The starting design is a mostly helical, 88-residue minibinder modelled against hydantoin racemase from Pseudomonadota.

Target sequence: MRIWYQLVSSETGMANFLRATQALCDGAALPGTKVEVRGTQQGALGDQFRLFWNYDVREIIDNALAIRQQGGYDAFVLANSLDPALVELREILDIPVVSFMEVCCFHACTMGERFGLVVPNEKMVPRYREIPIGYGLRDRLASVEYIEFSNIRGFDAVFTDTRAGDDCVEQILAASRKSIERGAEVVIPAGPSSTLLAQRGIFEVDGVPLLDCYRLLLKATEMVVAMKEMTGVHVSRKLLYQAPPEEYVRKVAEVRNIDALRSR

Starting design: MDVYDPTEEEEDLLYDVGEAMLRKRRALRAAGNDSDDAELFEAVYEEAAEEAGMDPGEVSAKDFARFMLSSPEVTNYQMYQYARNALR

A model of the two together, with the target as the first chain:
């Protein structure tokens, strides 16, 4: 199978993170599965503020619409821990759309009663809390804890600078212990933190699992594609993921000048 | 250095200072220092700059604050608040 694995991070600004995540996927993919880890041009810039996040979401939608037009992919993976455009892309794409936080939260619920999140910065904590609550998991969420970096380049450096990497691991483990004190039995390290832990072979702290989010996301995607192949079904089209009719899409795209949808 | 128009290498150096400041503030917190973040960041600036390989005599704390306020890559809210207060 062929998987488009979409990160929000800039392909140039977070190149070490993309390279590290591609390597994890290549090592974990089943024989015959090809994973293409891709980023964005301007991704994550300013996105701790919700205004600028919408521009990242727009670029991810544009990439997905281009993939829909091109064809040849068996799944589109939203590999960002905020699950950008999940509902929107499930409405319009005929292939499975699988997302980071949906997969990780429901899987964590099979591993323990309550899970904690360790997220990239304090400003984003409220938004990260909203995601599992929106999935109906309020009573399964123990806490949302954070790590800190001054800037985006400092976060990408964790993959190549030993001191930066060691500091990041120390922060993730400290934040994880705080969540464990608050009732977490599983910890989800959101974003580049999960890639770093997987590279370092760190999958637990104080006897509590630290989730390997990107490889789990890949394995969940392979499972969803396999089930669709067997059953012909991957999402319900009854209501939430009901697709717009093609003629309606063409008419709206003409009015709104959305080139990727007009040639359908 | 012109902190409003740094070269790519100068930007990397300034970002390294920011990371060193965060590490040193965390170390002070772990040692029981409960001063506010603005006081802690001010106290650690010179050592953080030297650790990152930047001369704090050439790039003052105020110059660093100007960079932090002008850089779109900055993600740490407490450092942003520190920089805004340092220039008042």
């Amino acid at each position: 199978m062929r998987i488009w694995y979409q990160l929000v991070s800039s392909e140039t600004g977070m190149a070490n993170f993309l390279r590290a995540t591609q390597a994890l996927c290549d090592g974990a993919a089943l024989p015959g599965t090809k994973v293409e880890v891709r980023g964005t041009q301007q991704g994550a810039l300013g996105d701790q503020f919700r205004l600028f996040w919408n521009y990242d979401v727009r670029e991810i939608i544009d990439n997905a619409l281009a993939i829909r037009q091109q064809g040849g992919y068996d799944a589109f993976v939203l590999a960002n821990s905020l699950d950008p455009a999940l509902v929107e892309l499930r409405e319009i794409l005929d292939i499975p759309v699988v997302s980071f936080m949906e997969v990780c939260c429901f899987h964590a619920c099979t591993m323990g009663e309550r899970f904690g999140l360790v997220v990239p910065n304090e400003k984003m904590v409220p938004r990260y809390r909203e995601i599992p609550i929106g999935y109906g998991l309020r009573d399964r969420l123990a806490s949302v804890e954070y790590i800190e970096f001054s800037n985006i380049r400092g976060f990408d450096a964790v993959f190549t600078d030993t001191r930066a990497g060691d500091d990041c691991v120390e922060q993730i483990l400290a934040a994880s212990r705080k969540s464990i004190e608050r009732g977490a039995e599983v910890v989800i390290p959101a974003g580049p933190s999960s890639t770093l832990l997987a590279q370092r072979g760190i999958f637990e702290v104080d006897g509590v699992p630290l989730l390997d989010c990107y490889r789990l996301l890949l394995k969940a995607t392979e499972m969803v594609v396999a089930m669709k192949e067997m059953t012909g079904v991957h999402v319900s089209r009854k209501l939430l993921y009901q697709a717009p009719p093609e003629e309606y899409v063409r008419k709206v795209a003409e009015v709104r000048n959305i080139d990727a949808l007009r040639s359908r | 250095m012109d902190v409003y128009d740094p070269t790519e290498e100068e930007e990397d150096l300034l970002y390294d200072v920011g990371e060193a400041m965060l590490r040193k503030r965390r170390a002070l917190r772990a040692a029981g220092n409960d001063s506010d973040d603005a006081e802690l960041f001010e106290a650690v600036y010179e050592e953080a700059a030297e650790e990152a390989g930047m001369d704090p005599g050439e790039v003052s704390a105020k110059d660093f604050a100007r960079f932090m306020l002008s850089s779109p890559e900055v993600t740490n809210y407490q450092m942003y608040q520190y920089a805004r207060n340092a220039l008042r």

The binder's first helix lies along the target's E148 to G154 stretch. Binder E11 and D12 pair with target R153, Y15, E19 and L22 cover the middle, and R25 and R26 reach target E148, with R26 also meeting D167. The binder's E73 to N76 loop hydrogen bonds to the same stretch, and Q78 in helix 4 touches target E122.

Every structure and binding verdict here comes from computation, with no experiment behind it. Each candidate mutates the binder and is compared with the parent sequence, the best design so far.

## Candidate 1: V74I and T75V

Together, V74I and T75V are expected to make little difference. Position 74 keeps its backbone hydrogen bond to target Q48. Valine at 75 cannot make threonine's side-chain bond to the backbone of target F149, but it packs against that residue and keeps the backbone pairing with target S150. The changes may roughly cancel, and the parent sequence stays.

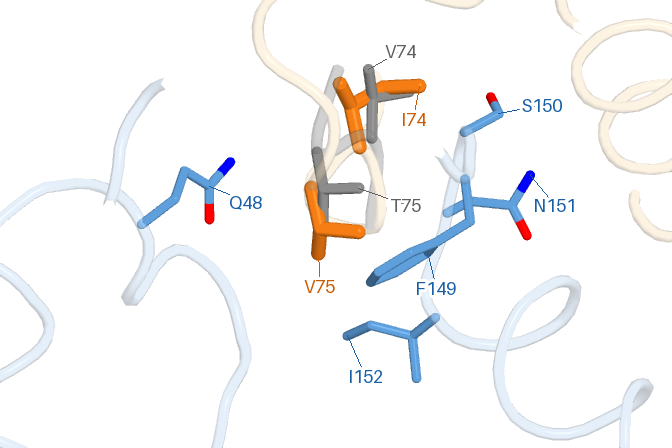
V74I and T75V beside target Q48 and F149 to I152, with old side chains gray, new ones orange and target residues blue. The close-ups each come from a single predicted structure, whose polar contacts are dashed; the description keeps to bonds found in a majority of the models.

## Candidate 2: E19K

E19K is expected to be a much weaker binder. In mid-helix, the glutamate hydrogen bonds to target S150 and N151 and rests against F149 and G154. With lysine, the model cannot place the binder reliably, so there are no new contacts to read. Lysine's side chain cannot accept hydrogen bonds, which may matter this close to the target's backbone.

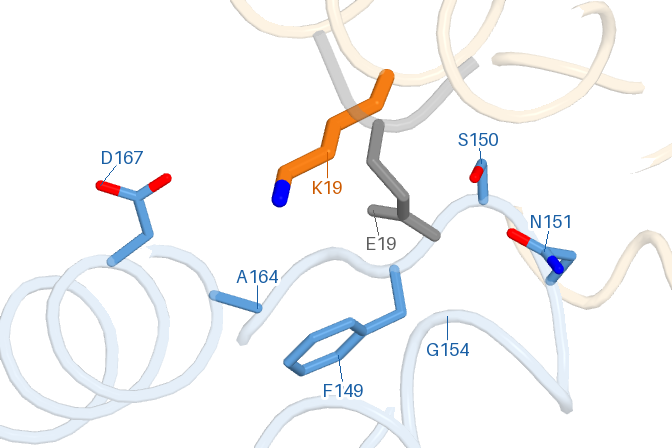
E19K with target F149, S150, N151, G154, A164 and D167.

## Candidate 3: R26V and E51S

The pair R26V and E51S comes out far behind in the prediction. Binder R26 forms salt bridges with target E148 and D167, while E51 in helix 2 forms one with target R163. Neither replacement is charged, and no dependable pose emerges. Lost charge pairing is a plausible cause, though either mutation could be responsible.

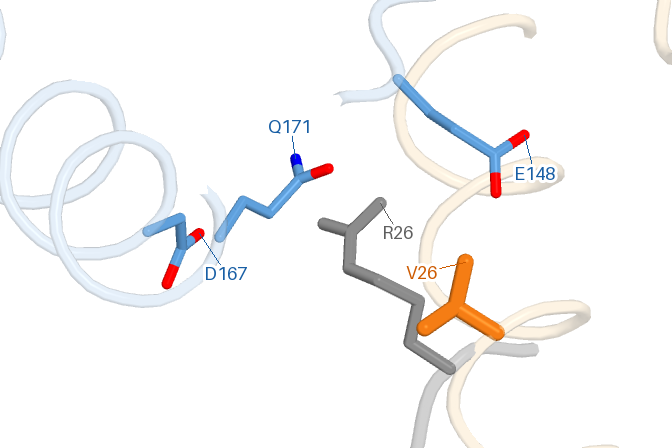
R26V with target E148, D167 and Q171.

## Candidate 4: E11K

E11K is expected to help, and it becomes the parent sequence. On its face this is odd, since a salt bridge with target R153 gives way to two positive charges close together. However, binder E8, a turn earlier on the helix, now picks up a salt bridge and a backbone hydrogen bond with R153. The arginine may simply be better served by that partner.

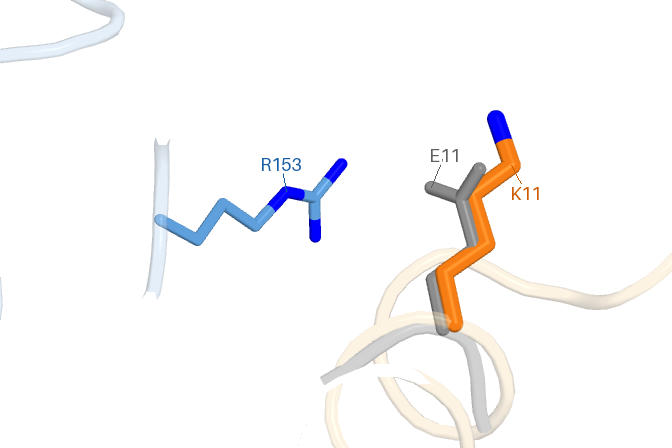
E11K with target R153.

## Candidate 5: Y15E

With Y15E, the design comes out behind in the prediction. The tyrosine lies against target N151 and R153. Glutamate still touches both and adds a hydrogen bond to the backbone of target G154, but binder E8 loses its backbone bond to R153 and binder E19 loses some of its hold on target F149 and N151. Another acid here may unsettle its acidic neighbours.

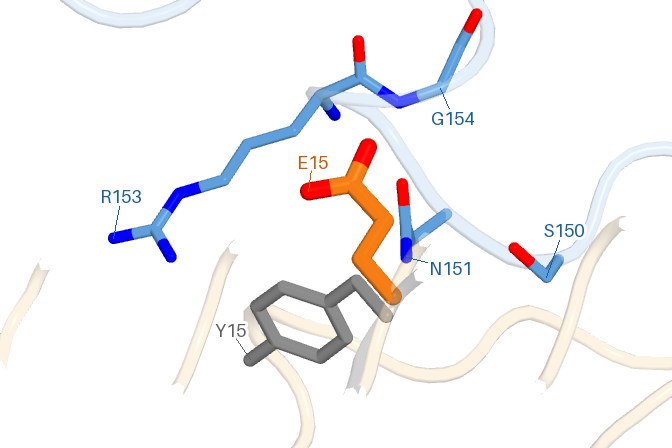
Y15E with target S150, N151, R153 and G154.

## Candidate 6: E19Q and Q78N

Combining E19Q with Q78N is expected to give a stronger binder, and both are carried forward. Glutamine keeps position 19 against target F149 and bonded to the backbone of S150, and it now bonds to the S150 side chain in place of N151. In the parent sequence, binder Q78 only grazes target E122, whereas the shorter asparagine hydrogen bonds to it. Amides can both donate and accept hydrogen bonds, which may suit these polar spots, but the credit cannot be divided.

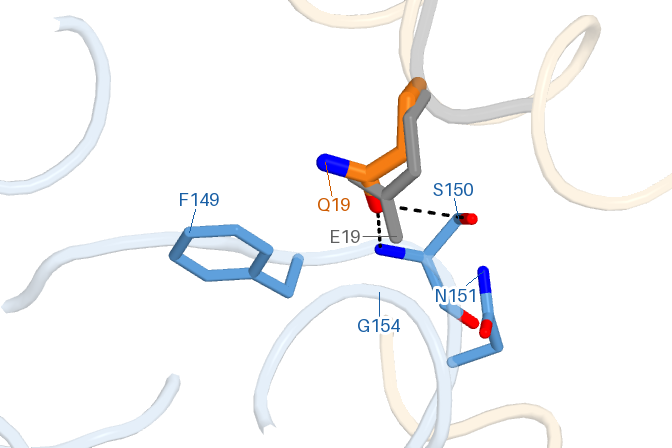
E19Q with target F149, S150, N151 and G154.

## Candidate 7: D5N and Y15T

D5N with Y15T comes out about level in the prediction. Position 5, near the binder's N-terminus, has no lasting target contact either way. T15 still packs against target N151 and R153 and adds hydrogen bonds to S150 and N151. Meanwhile, binder E73 loses its backbone pairing with target I152 and its salt bridge with R153, possibly offsetting those gains.

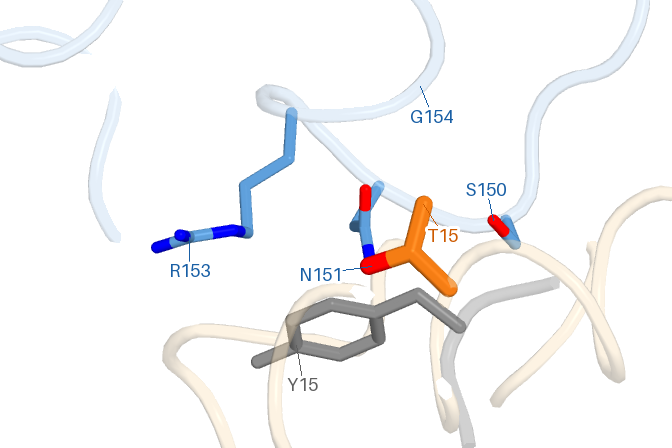
Y15T with target S150, N151, R153 and G154.

## Candidate 8: Y15T

On its own, Y15T is expected neither to help nor to hurt. The same threonine contacts appear and the same E73 contacts disappear, so that trade does not depend on D5N. Position 15 evidently can manage without an aromatic ring, but the parent sequence keeps its tyrosine.

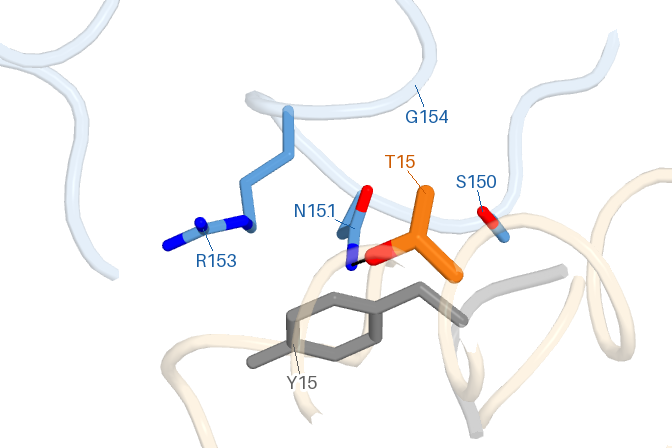
Y15T alone, with target S150, N151, R153 and G154.

## Candidate 9: Y15Q and N76L

Y15Q plus N76L is expected to hurt. Glutamine preserves the packing against target N151 and R153. In the binder's loop, N76 only brushes the target, while leucine settles against target F149 to I152 and pairs with the S150 backbone. Binder E73 again loses its links to target I152 and R153, but that also happens with the neutral Y15T, so the contacts leave the decline unexplained.

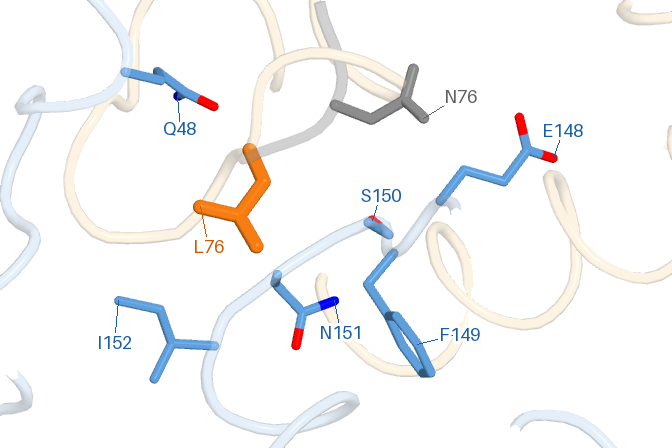
N76L with target Q48 and E148 to I152.

## Candidate 10: R23Q and Y80R

Making R23Q and Y80R together is expected to produce a weaker binder. R23 in the first helix leans on target D167, which glutamine hardly reaches. Y80 in helix 4 packs against target F49, whereas arginine finds no stable partner. Losing the aromatic pairing, the positive charge beside an aspartate, or both could account for the result.

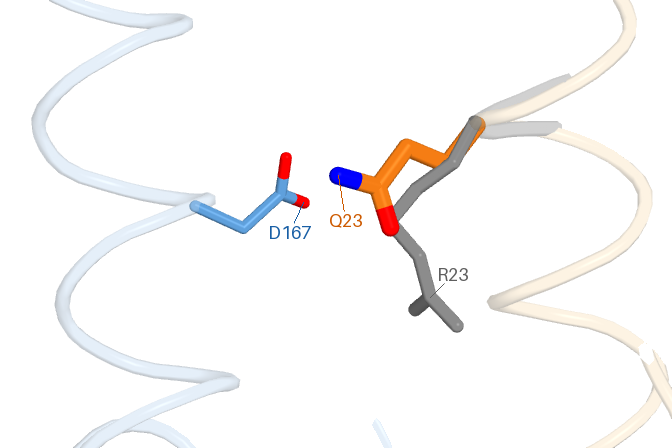
R23Q with target D167.

## Candidate 11: V74L

V74L comes out behind in the prediction. The backbone hydrogen bond at this loop position switches from target Q48 to N151, and leucine packs against target R153. Binder Y15 loses its packing on both N151 and R153. Isoleucine is tolerated here alongside T75V, so size alone seems an unlikely cause; the loop may prefer a side chain branched close to the backbone.

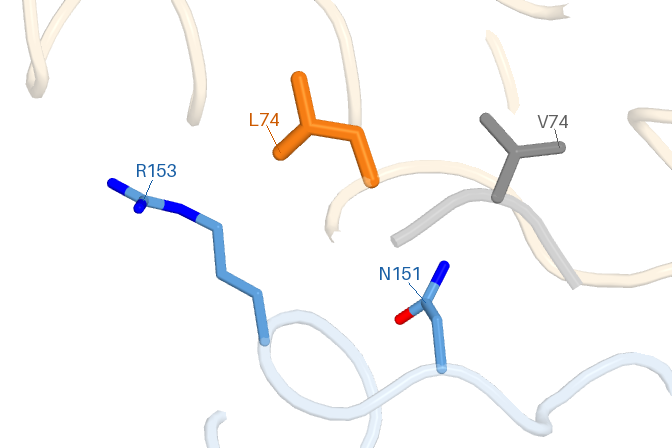
V74L with target N151 and R153, the old binder superimposed on the new pose.

## Candidate 12: M21L

M21L is expected to leave binding essentially unchanged. Although position 21 is on the first helix, neither residue makes sustained contact with the target. Binder Y77 gains a backbone hydrogen bond to target Q48, to no evident effect, and the methionine stays.

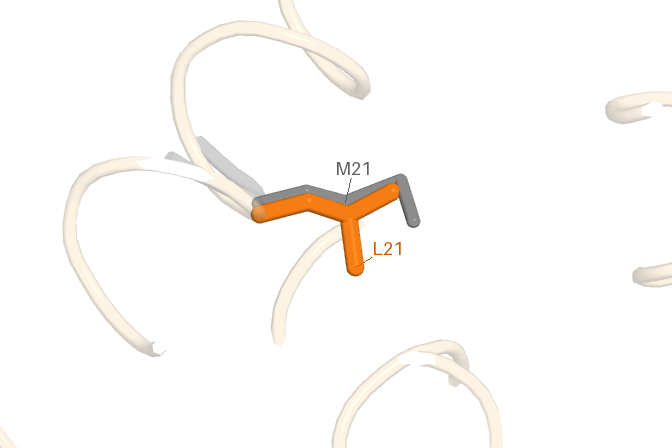
M21L, with no target residue near enough to be drawn.

## Candidate 13: R25W and R26G

R25W with R26G is expected to hurt badly. Both arginines form salt bridges with target E148, and R26 also reaches target D167 and Q171. Neither replacement engages the target, and binder R23 comes away from D167 as well. This acidic patch likely needs positive partners, though glycine may also destabilize the helix.

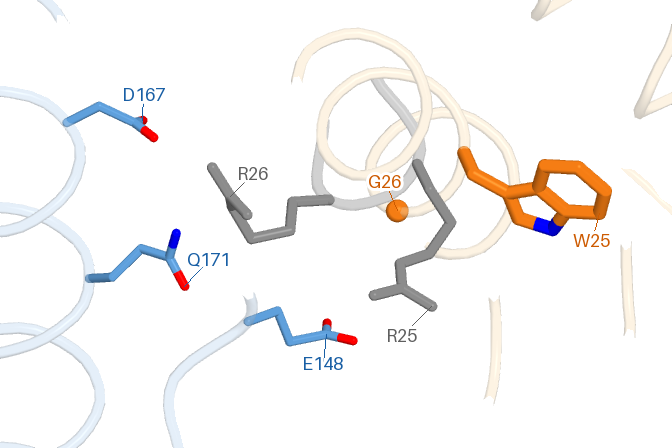
R25W and R26G with target E148, D167 and Q171.

## Candidate 14: E8W and R25F

The prediction puts E8W with R25F far behind the parent sequence. Tryptophan packs against target R153 but gives up E8's salt bridge and backbone hydrogen bond. Phenylalanine loses R25's salt bridge with target E148 and gains nothing in return. Aromatic bulk seems a poor substitute for charge pairing, although the two losses cannot be separated.

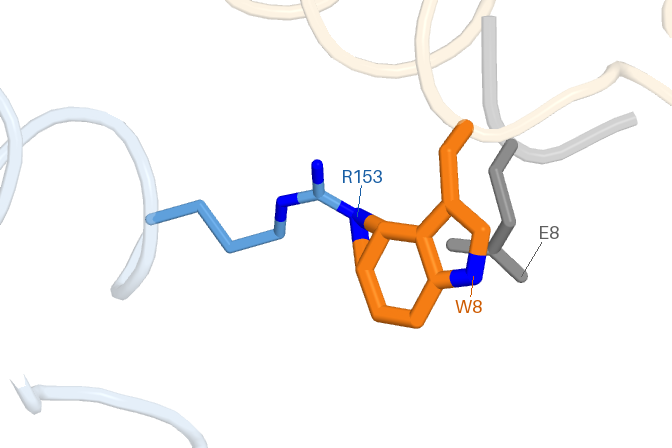
E8W with target R153.

## Candidate 15: Y15F and Y77K

Y15F with Y77K comes out ahead in the prediction and becomes the parent sequence. Phenylalanine keeps the packing against target N151 and R153 without the hydroxyl. At the start of helix 4, position 77 trades packing on target F49 and K123 for a salt bridge with target E122. Binder Q19 also gains a hydrogen bond to target N151. The new charge pair is an appealing explanation, but neither mutation is tested alone.

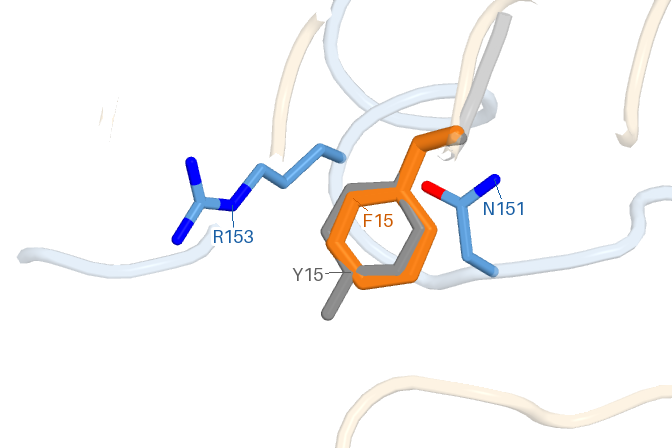
Y15F with target N151 and R153.

## Candidate 16: E73Q

E73Q is expected to be a weaker binder. Glutamine keeps the loop's backbone pairing with target I152 and bonds to the backbone of R153, but it loses the salt bridge and packing with that arginine. Binder E8 also loses its backbone bond there. The charge probably contributes, though the Y15T candidates lose this salt bridge without a net penalty.

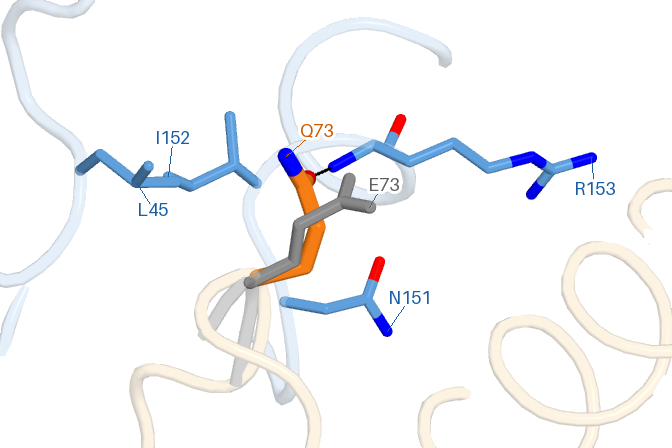
E73Q with target L45, N151, I152 and R153.

## The final design

Candidate 15 is the best overall, carrying E11K, Y15F, E19Q, Y77K and Q78N. It is expected to be a much stronger binder than the starting design, and its interface is modelled with confidence.

Final design: MDVYDPTEEEKDLLFDVGQAMLRKRRALRAAGNDSDDAELFEAVYEEAAEEAGMDPGEVSAKDFARFMLSSPEVTNKNMYQYARNALR

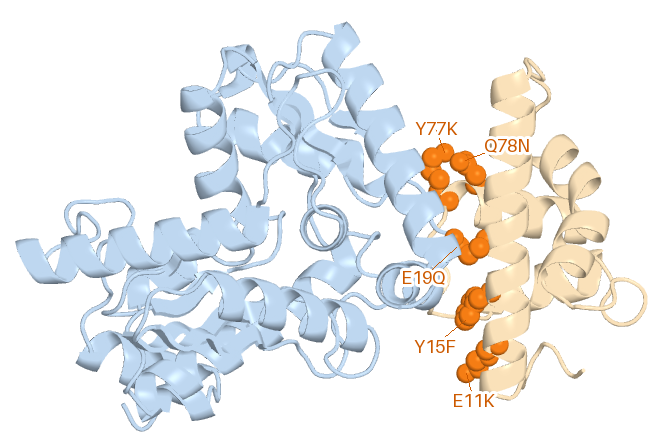
The whole final complex, with the target pale blue, the binder pale orange and side chains that differ from the start as orange spheres.

## What this target wants

The predictions favor a binder that matches the charges around the target's E148 to G154 stretch and hydrogen bonds along its middle. Target R153 is best served by acids at binder positions 8, 12 and 73, with lysine preferred to glutamate at 11. Target E148 and D167 call for arginines at 25 and 26: every candidate replacing either falls far behind, though each carries a second mutation.

In the middle, the favored design has phenylalanine at 15 to pack on target N151 and R153, glutamine at 19 for hydrogen bonding, and leucine at 22 against target F149. Its loop pairs with the target's backbone through E73 and T75, with valine at 74. K77 and N78 face target E122, Y80 covers target F49, and R23 rests on target D167.

The predictions argue against lysine at 19, glutamate at 15, leucine at 74, glutamine at 73, and trading the interface's salt bridges for aromatic side chains.